The binder covers a surface where a strand of the target runs into a loop and lies beside helices, mixing nonpolar side chains with charged ones. The target is a thioredoxin domain-containing protein from Pseudonocardiaceae (possibly one domain of it), and the binder is a nanobody. All structures and binding effects here come from computation, not from measurement at the bench.

Target sequence: MVPVRVTTKGFAAFGTSADILFIEFDDSRSPVTAAFFRAARRHPEVVFGTVDITAEPELGRAFGISTVPTLMIVRERIVLYTCPVVPTEPLLEELIAKVRTVDMEAARRRLASRPAVAGKGVA

Starting nanobody: DVQLQASGGGSVQAGGSLRLSCVASQNLDAYTTVGWYRQVPGSQRERVALIILSRTSYAGSVEGRFTISRDNAKNSIYLQMNNLKPEDSAVYYCRAQTGGGYWGQGTQVTVSS

This is the structural model for those sequences.
């Protein structure tokens, strides 16, 4: 229902909690945006998480997060999209719709054939 | 796997204009985010202008002066830079990104007062 605060210790469990994960990385003192709360309510099949890269620097490094805020979208434990942008409702809806259309077998083949920026998938 | 070639940099007086180009070795439709970053010596690369799906995003320091565009038929991304200021001097890099990202080689922009 609400976005989950994700820590380095809890990341493995978070990474397996749903098929589609939306993660916002930030270091701001601002709370999770209203856009995240509304998107989470509209899409119960999607899990929304937040990472504070100041509190969790290992997660920032593991996923190559150099600017904040950044959205990272994961499906079936593959990082599909990384978008260095402030989340808005229209963008989140467009990304949710887009991520559902991805050919996941093709995505797995691409990941297997090249070095990933972060060096691994989720979990 | 995608290679990116940036060009169009150069020297210009303050108030002038430049147009940067980035040509990709393959079609850019598979990439959710394409755009431009810049770096001055001693600093990290900073975001300048991005196209994310159907939307654009600009750094506040360049909004209203810079315009990003793409031409999918030419596998190209452009940055029109108007009203250039000395603080815009940097090496400009293009990037194409989906889960991970690919960087182009930089092109130098130098704005003299």
């Amino acid at each position: 229902m609400v976005p989950v605060r994700v820590t380095t210790k809890g990341f493995a469990a978070f990474g397996t909690s749903a098929d589609i994960l939306f993660i916002e990385f930030d270091d701001s003192r601002s709370p999770v945006t209203a856009a995240f709360f509304r998107a989470a309510r509209r899409h119960p099949e999607v899990v929304f998480g937040t990472v504070d890269i100041t509190a969790e620097p290992e997660l920032g490094r593991a996923f190559g997060i150099s600017t904040v805020p950044t959205l990272m979208i994961v499906r079936e434990r593959i990082v599909l999209y990384t978008c260095p942008v402030v989340p808005t409702e229209p963008l989140l809806e467009e990304l949710i719709a887009k991520v559902r259309t991805v050919d996941m077998e093709a995505a797995r083949r691409r990941l297997a054939s090249r070095p990933a920026v972060a060096g691994k998938g989720v979990a | 796997d995608v290679q990116l070639q940036a060009s169009g940099g150069g020297s210009v007086q303050a108030g002038g204009s430049l147009r940067l180009s980035c040509v990709a070795s393959q079609n850019l439709d598979a990439y959710t985010t394409v755009g431009w970053y810049r770096q001055v010596p001693g600093s990290q690369r900073e975001r300048v202008a991005l196209i994310i799906l159907s939307r654009t995003s600009y750094a506040g320091s360049v909004e209203g002066r810079f315009t990003i565009s793409r031409d999918n038929a030419k596998n190209s991304i452009y940055l029109q830079m108007n009203n250039l200021k000395p603080e815009d001097s940097a090496v400009y890099y293009c990037r194409a990104q989906t889960g991970g990202g690919y960087w182009g080689q930089g092109t130098q922009v130098t704005v003299s007062s």

Residues are numbered sequentially along each chain, not by an antibody scheme. Every replacement is in the binder, and each mutant is built from and compared with the working design, the best so far. At first that is the starting nanobody, which has no reliable modelled pose.

Is it correct to say that Y31L+T33S is predicted to outperform the starting nanobody? Correct, by a wide margin, and it becomes the working design. A definite pose appears, with L31 of CDR1 resting on the target's L80 and Y81, and S33 grazing Y81. Smaller side chains may let CDR1 settle against the strand, though neither replacement can be credited alone.

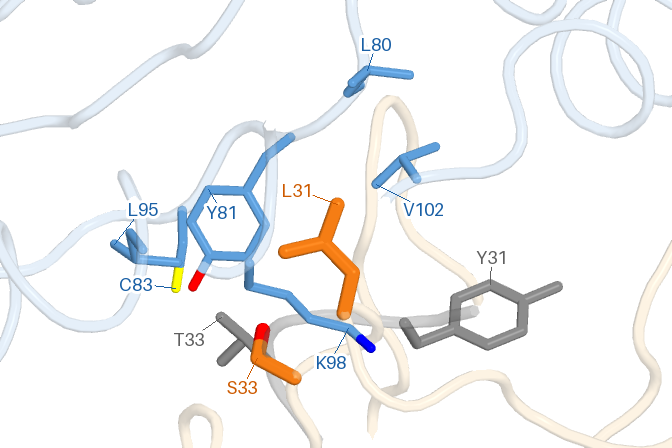
Y31L+T33S near the target's L80 and Y81, with the old binder laid onto the new pose, old side chains gray, new ones orange and target residues blue. These views use one predicted model apiece and draw its polar contacts as dashes; the text goes by what most predictions agree on, which may be fewer bonds.

Is L50S+T98H+G99T predicted to be a stronger or weaker binder than the working design? Much weaker, with no dependable pose. In the working design, L50 of CDR2 lies against the target's C83, while T98 and G99 of CDR3 form backbone-to-backbone hydrogen bonds with the target's T82 and L80. Serine gives up nonpolar surface, and the other replacements may disturb that pairing.

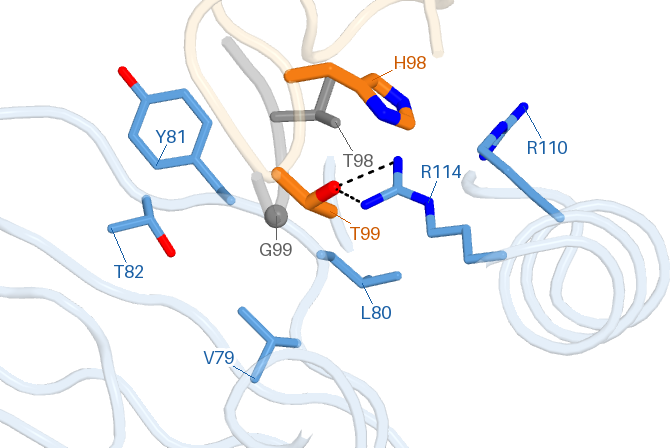
G99T and T98H beside the target's L80, Y81 and T82.

Quick check on L50G+R55H+G99K: predicted gain, loss or wash? A large loss, and the pose dissolves. Glycine removes the side chain that covered the target's C83. R55 of CDR2 had touched the target's P90 and L91 and formed a salt bridge with E94, while lysine puts a charge where G99 met the strand. Any of these could contribute.

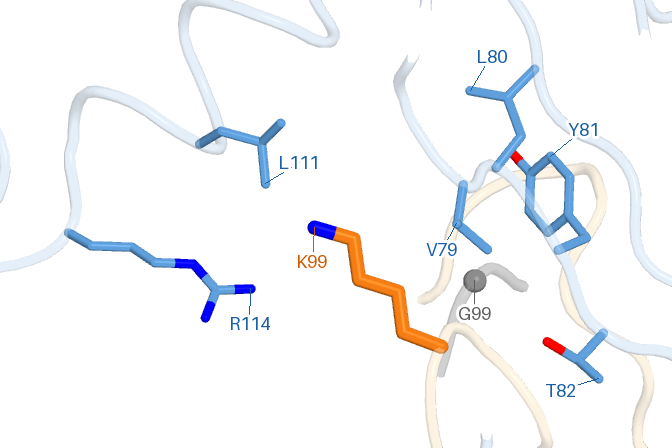
G99K near the target's V79, L80 and R114.

Would the binder be expected to bind better or worse after S33L+G100F? Far worse, with no settled pose. S33 only brushed the target's Y81, and G100 of CDR3 had no lasting contact, so lost contacts explain little. Added bulk may crowd the interface or reshape a loop.

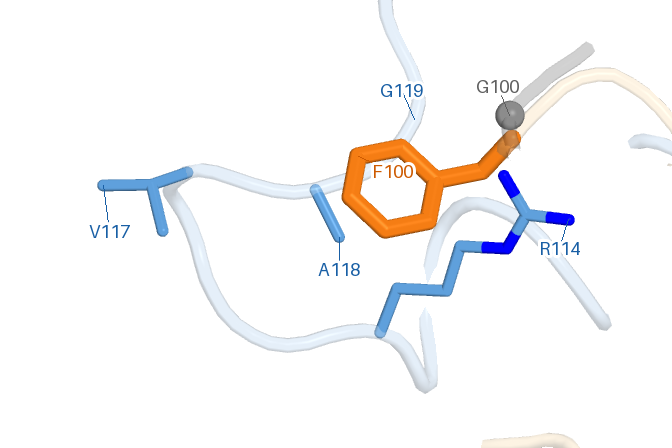
G100F near the target's R114 and V117, with the mutant laid onto the earlier design's pose.

Does I52N+L53M+S54Y make this a weaker binder in the model? Yes, far weaker, and it no longer docks convincingly. These CDR2 residues all met the target: I52 at V85 and L91, L53 at E94, L95 and K98, and S54 through backbone and side-chain hydrogen bonds to E94. Polar asparagine probably suits the greasy patch poorly, and tyrosine cannot put its hydroxyl where serine does.

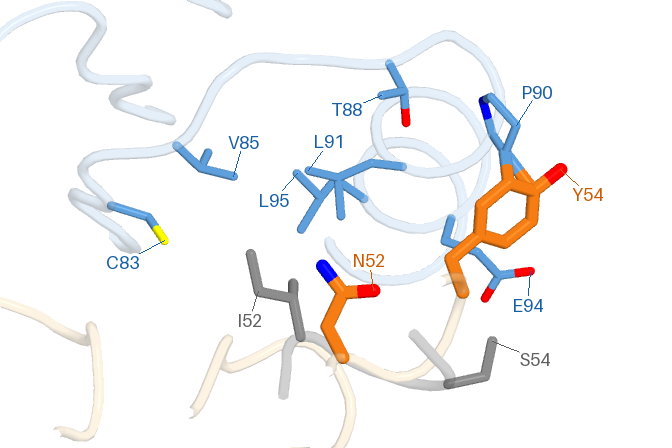
I52N and S54Y by the target's V85, L91 and E94.

Is the predicted effect of L53V+S54M+G99A on affinity enhancing, neutral or detrimental? Strongly detrimental, leaving no trustworthy pose. Valine shortens the side chain lying along the target's helix, alanine adds a methyl at the strand, and methionine lacks the hydroxyl that bonded to the target's E94. Both mutants without S54 lose the pose, which hints at its importance without isolating it.

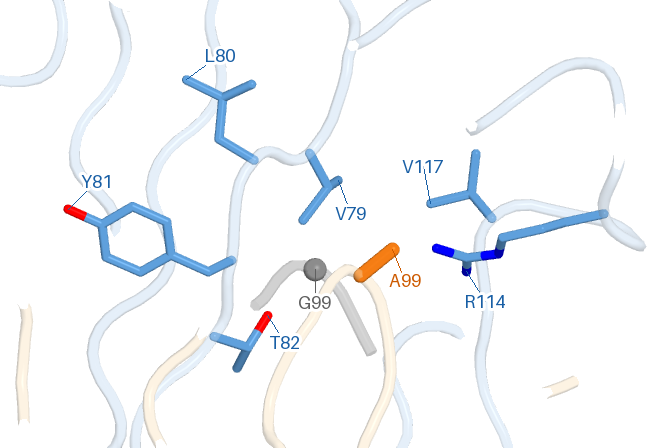
G99A beside the target's V79, L80 and T82.

Is it correct that L31F+R55S+T98F is predicted to beat the working design? Incorrect; it falls far short and has no clear pose. A ring replaces the leucine that fitted against the target's L80 and Y81, and another arrives where T98 bonded to the target's T82. Serine is probably too short to take over R55's contacts with the target's P90, L91 and E94. The blame cannot be divided.

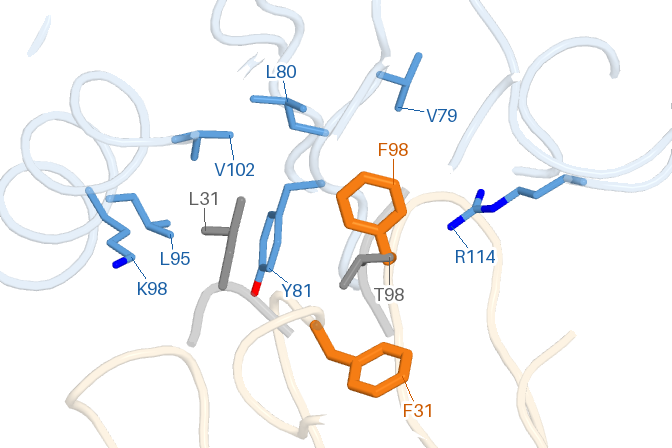
T98F and L31F near the target's L80, Y81 and V102, with the mutant laid onto the earlier design's pose.

Is L53V+G99M+G100Q a stronger or weaker binder, as computed? Weaker, though the pose survives. V53 keeps leucine's partners, Q100 skims the target's R114, and CDR1 gains contacts with the target's K98, V99 and V102. M99 touches the target's V79 and R114, but its backbone bonds to T82 instead of L80. That altered pairing may cost more than the added packing returns.

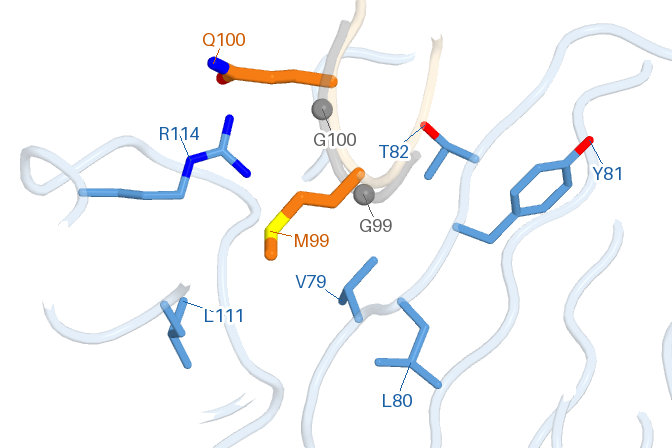
G99M and G100Q near the target's V79, T82 and R114.

Is G99I+G100D a modelled gain, loss or wash? A wash, so it is not kept. I99 leans on the target's V79 and K120, and D100 forms salt bridges with the target's R114 and K120. However, the backbone bond to the target's L80 disappears, as does L31's contact with the target's Y81. The gains and losses may cancel, since exposed salt bridges often add little.

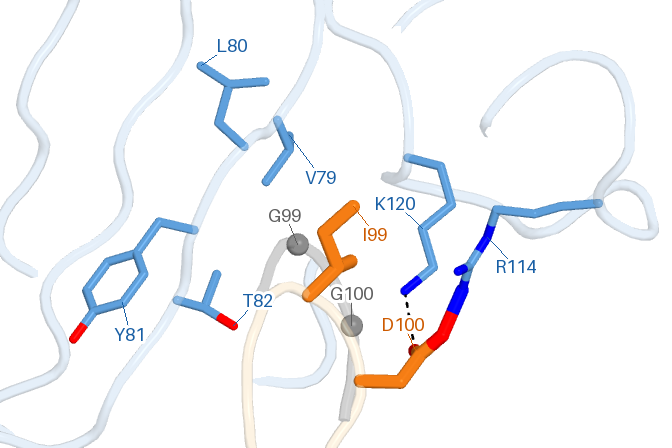
G99I and G100D near the target's V79, R114 and K120.

Would predicted binding be better or worse after R55H+T98F+G99I? Far better, and all three replacements join the working design. F98 trades its backbone bond to the target's T82 for packing on L80, Y81 and V102. I99 keeps the backbone bond to the target's L80 and nestles against L80, A107 and L111. H55 stays on the target's P90 and L91, with a hydrogen bond to E94 replacing the salt bridge.

Elsewhere, L31 swaps packing on the target's Y81 for a backbone bond to it, R47 and L50 reach the target's P84, and I52 leaves the target's V85. Covering the nonpolar surface between strand and helices plausibly drives the gain. Each replacement has appeared before without helping its mutant past the working design, so the combination seems to matter.

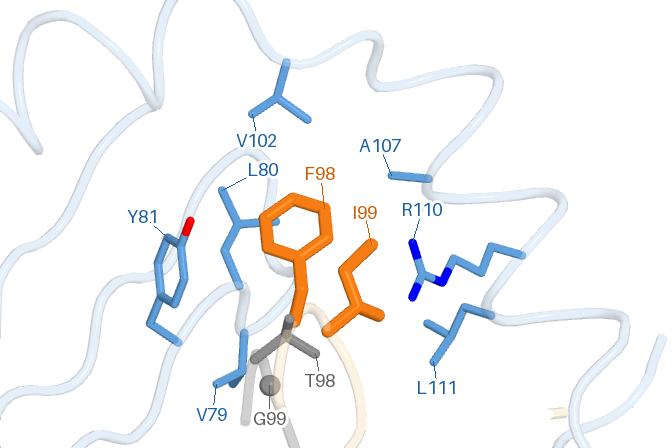
G99I and T98F among the target's L80, Y81, V102, A107 and L111.

Does L53F+Y102P weaken the computed binding? Yes, greatly. F53 keeps leucine's contacts and adds the target's Y81, while P102 in CDR3 loses tyrosine's faint touch on the target's R114. Despite some new packing elsewhere, Q97 of CDR3 loses its hydrogen bond to the backbone of the target's L80. Proline may bend the loop, or the new ring may crowd the site.

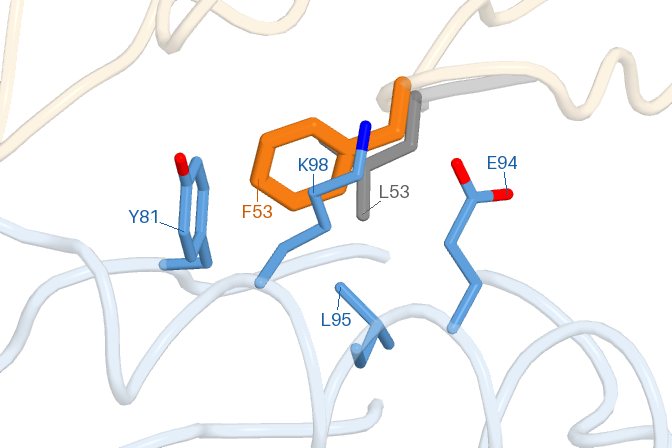
L53F beside the target's Y81, E94, L95 and K98.

How does F98W+I99D classify in prediction: enhancing, neutral or detrimental? Severely detrimental. W98 leaves the target's L80, Y81 and V102 for R114 and a backbone bond to T82. D99 gives up the target's L80, A107 and L111, touching V79 and pairing with R114 instead. These salt bridges, including one from the binder's D29 to the target's R110, apparently cannot repay the lost nonpolar cover and backbone bonds to L80 and Y81.

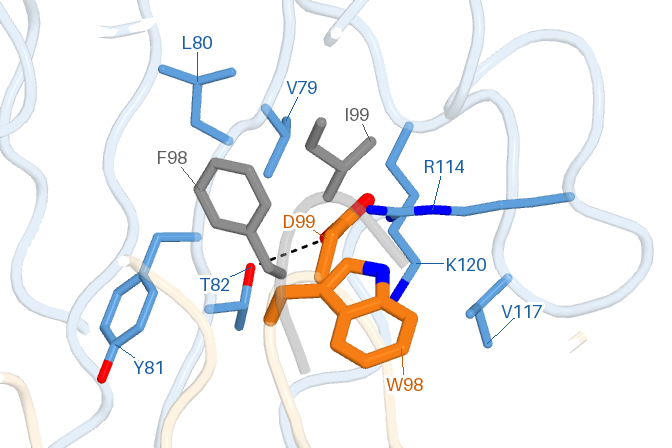
I99D and F98W near the target's V79, T82 and R114.

Is it correct that T32S+S57N+G101A is expected to outperform the working design? Incorrect; it is on par and is not adopted. Position 32 of CDR1 has no stable contact either way, N57 of CDR2 sits more firmly on the target's V85, and A101 of CDR3 loses a glancing contact with the target's R114. The binder's R95 gains a bond to the backbone of the target's T82. These modest changes at the rim probably leave the core intact.

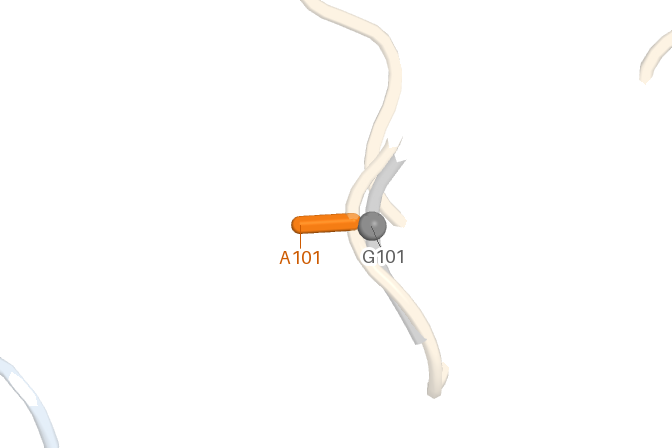
G101A, with no target residue close enough to be drawn.

Is L53F+F98L+Y102W modelled as stronger or weaker? Much weaker. F53 again adds the target's Y81, and W102 lies on the target's R110 and R114. L98 keeps the target's Y81 and gains a backbone bond to R110, but releases L80 and V102. Q97's bond to the target's L80 and I99's packing on it also go, suggesting that peripheral contacts cannot replace a grip on the strand.

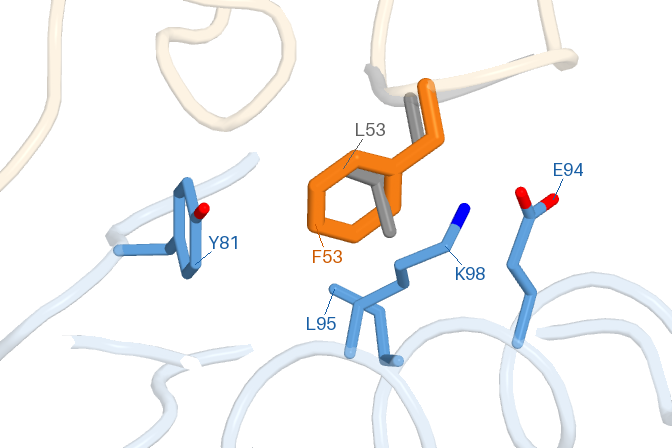
L53F against the target's Y81, E94, L95 and K98.

Is H55W+Q97T a predicted gain, loss or wash? A heavy loss. W55 retains histidine's partners, although neighbouring S54 loses its backbone bond to the target's E94. Q97 had bonded to the backbone of the target's L80 and T82 and packed on Y81, whereas T97 merely grazes Y81 and C83. Threonine seems too short to do the job of glutamine's amide, but tryptophan may share the blame.

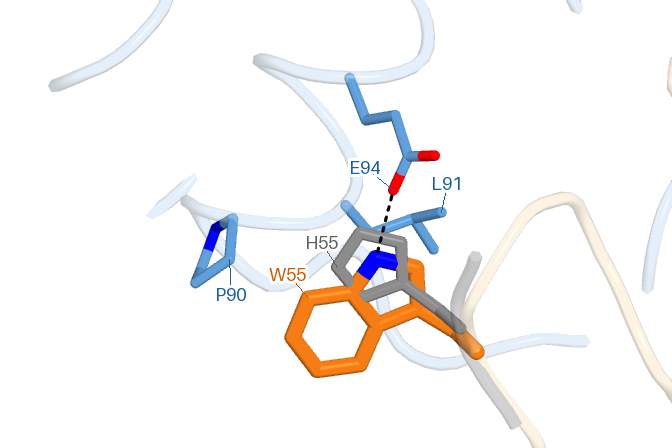
H55W by the target's P90, L91 and E94.

Should we expect better or worse binding after F98I+G101N? Far worse, and the pose moves. I98 scarcely reaches the target's L80 and R110, where phenylalanine covered L80, Y81 and V102, and N101 makes no steady contact. L31 and I52 lose their contacts with the target's Y81. A branched side chain probably cannot match the flat ring here.

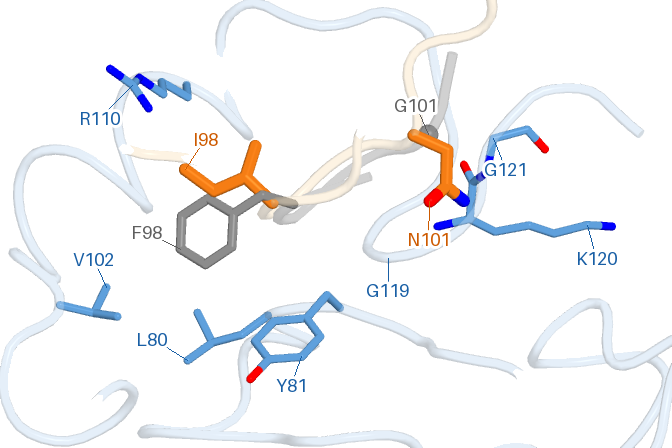
F98I and G101N near the target's L80, Y81, V102 and R110.

Does D29E+L31I+I99R make a weaker binder, by prediction? Yes, markedly. Position 29 of CDR1 stays out of steady contact, and I31 keeps its backbone bond while adding packing on the target's Y81, K98, V99 and V102. R99 keeps its backbone bond too, but trades packing on the target's L80 for R110, bringing like charges together. That may be unfavourable, as may the loss of S54's backbone bond to the target's E94, Q97's bond to L80 and F98's contact with Y81.

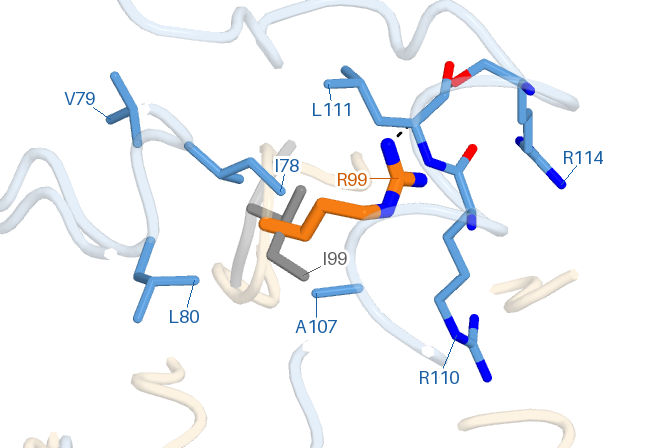
I99R among the target's L80, A107, R110 and L111.

Is D29Q+S33M+L50I computed to be enhancing, neutral or detrimental? Highly detrimental, with a displaced pose. Q29 stays clear of the target, M33 moves from the target's Y81 to C83 and P84, and I50 from P84 to V85. T32 now meets the target's Y81, but L31 and I52 let go of it. As with leucine earlier, a larger residue at position 33 may push the binder out of place.

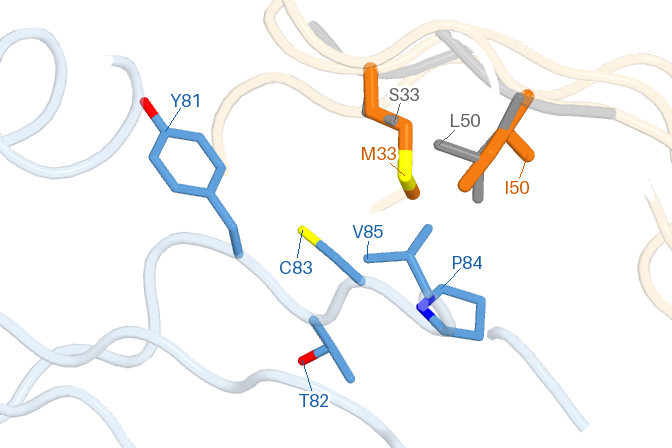
S33M and L50I near the target's Y81, C83, P84 and V85.

Is it correct that H55R+I99A is predicted to outperform the working design? Incorrect; it underperforms. R55 restores the salt bridge to the target's E94. A99 keeps the backbone bond to the target's L80 but no longer packs on L80, A107 or L111, and Q97 loses its bond to L80. Although G101 gains a backbone bond to the target's R114, the uncovered nonpolar surface is a likely cause of the decline.

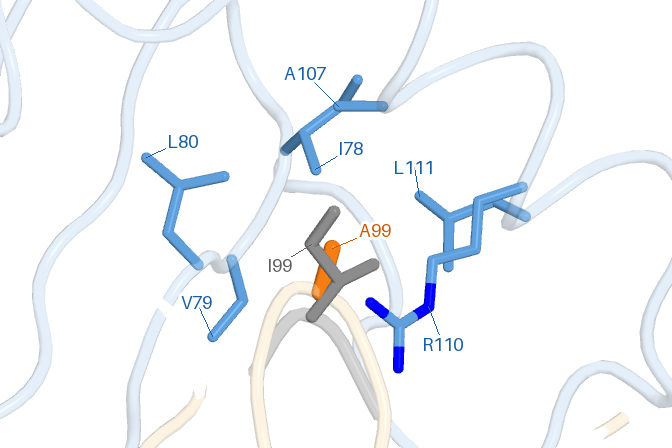
I99A near the target's L80, A107 and L111.

The best design overall carries Y31L+T33S+R55H+T98F+G99I. It has a confidently modelled interface and is predicted to bind far better than the starting nanobody.

Final sequence: DVQLQASGGGSVQAGGSLRLSCVASQNLDALTSVGWYRQVPGSQRERVALIILSHTSYAGSVEGRFTISRDNAKNSIYLQMNNLKPEDSAVYYCRAQFIGGYWGQGTQVTVSS

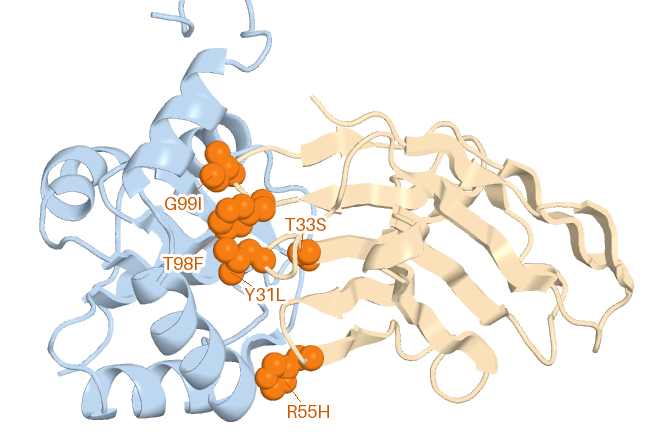
The whole final complex, with the target pale blue, the binder pale orange and the side chains that differ from the start as orange spheres.

The predictions favour a binder that hydrogen-bonds to the target's strand at L80 to T82 and covers the nonpolar surface beside it. In CDR3, that means glutamine at 97 to reach the strand's backbone, phenylalanine at 98 for the target's L80, Y81 and V102, and isoleucine at 99 for L80, A107 and L111. In CDR1, they favour leucine at 31 and a small residue at 33, both beside the target's Y81.

In CDR2, they favour nonpolar L50 by the target's P84, and I52 and L53 along the helix bearing L91 and L95. The target's E94 is met by S54 and by H55, which also covers P90 and L91.

They disfavour extra bulk at binder positions 33 and 53, losing serine at 54, shortening 97, charge at 99, and trading the hold on the strand for salt bridges at the rim. Because every mutant combines replacements, each of these preferences is an inference.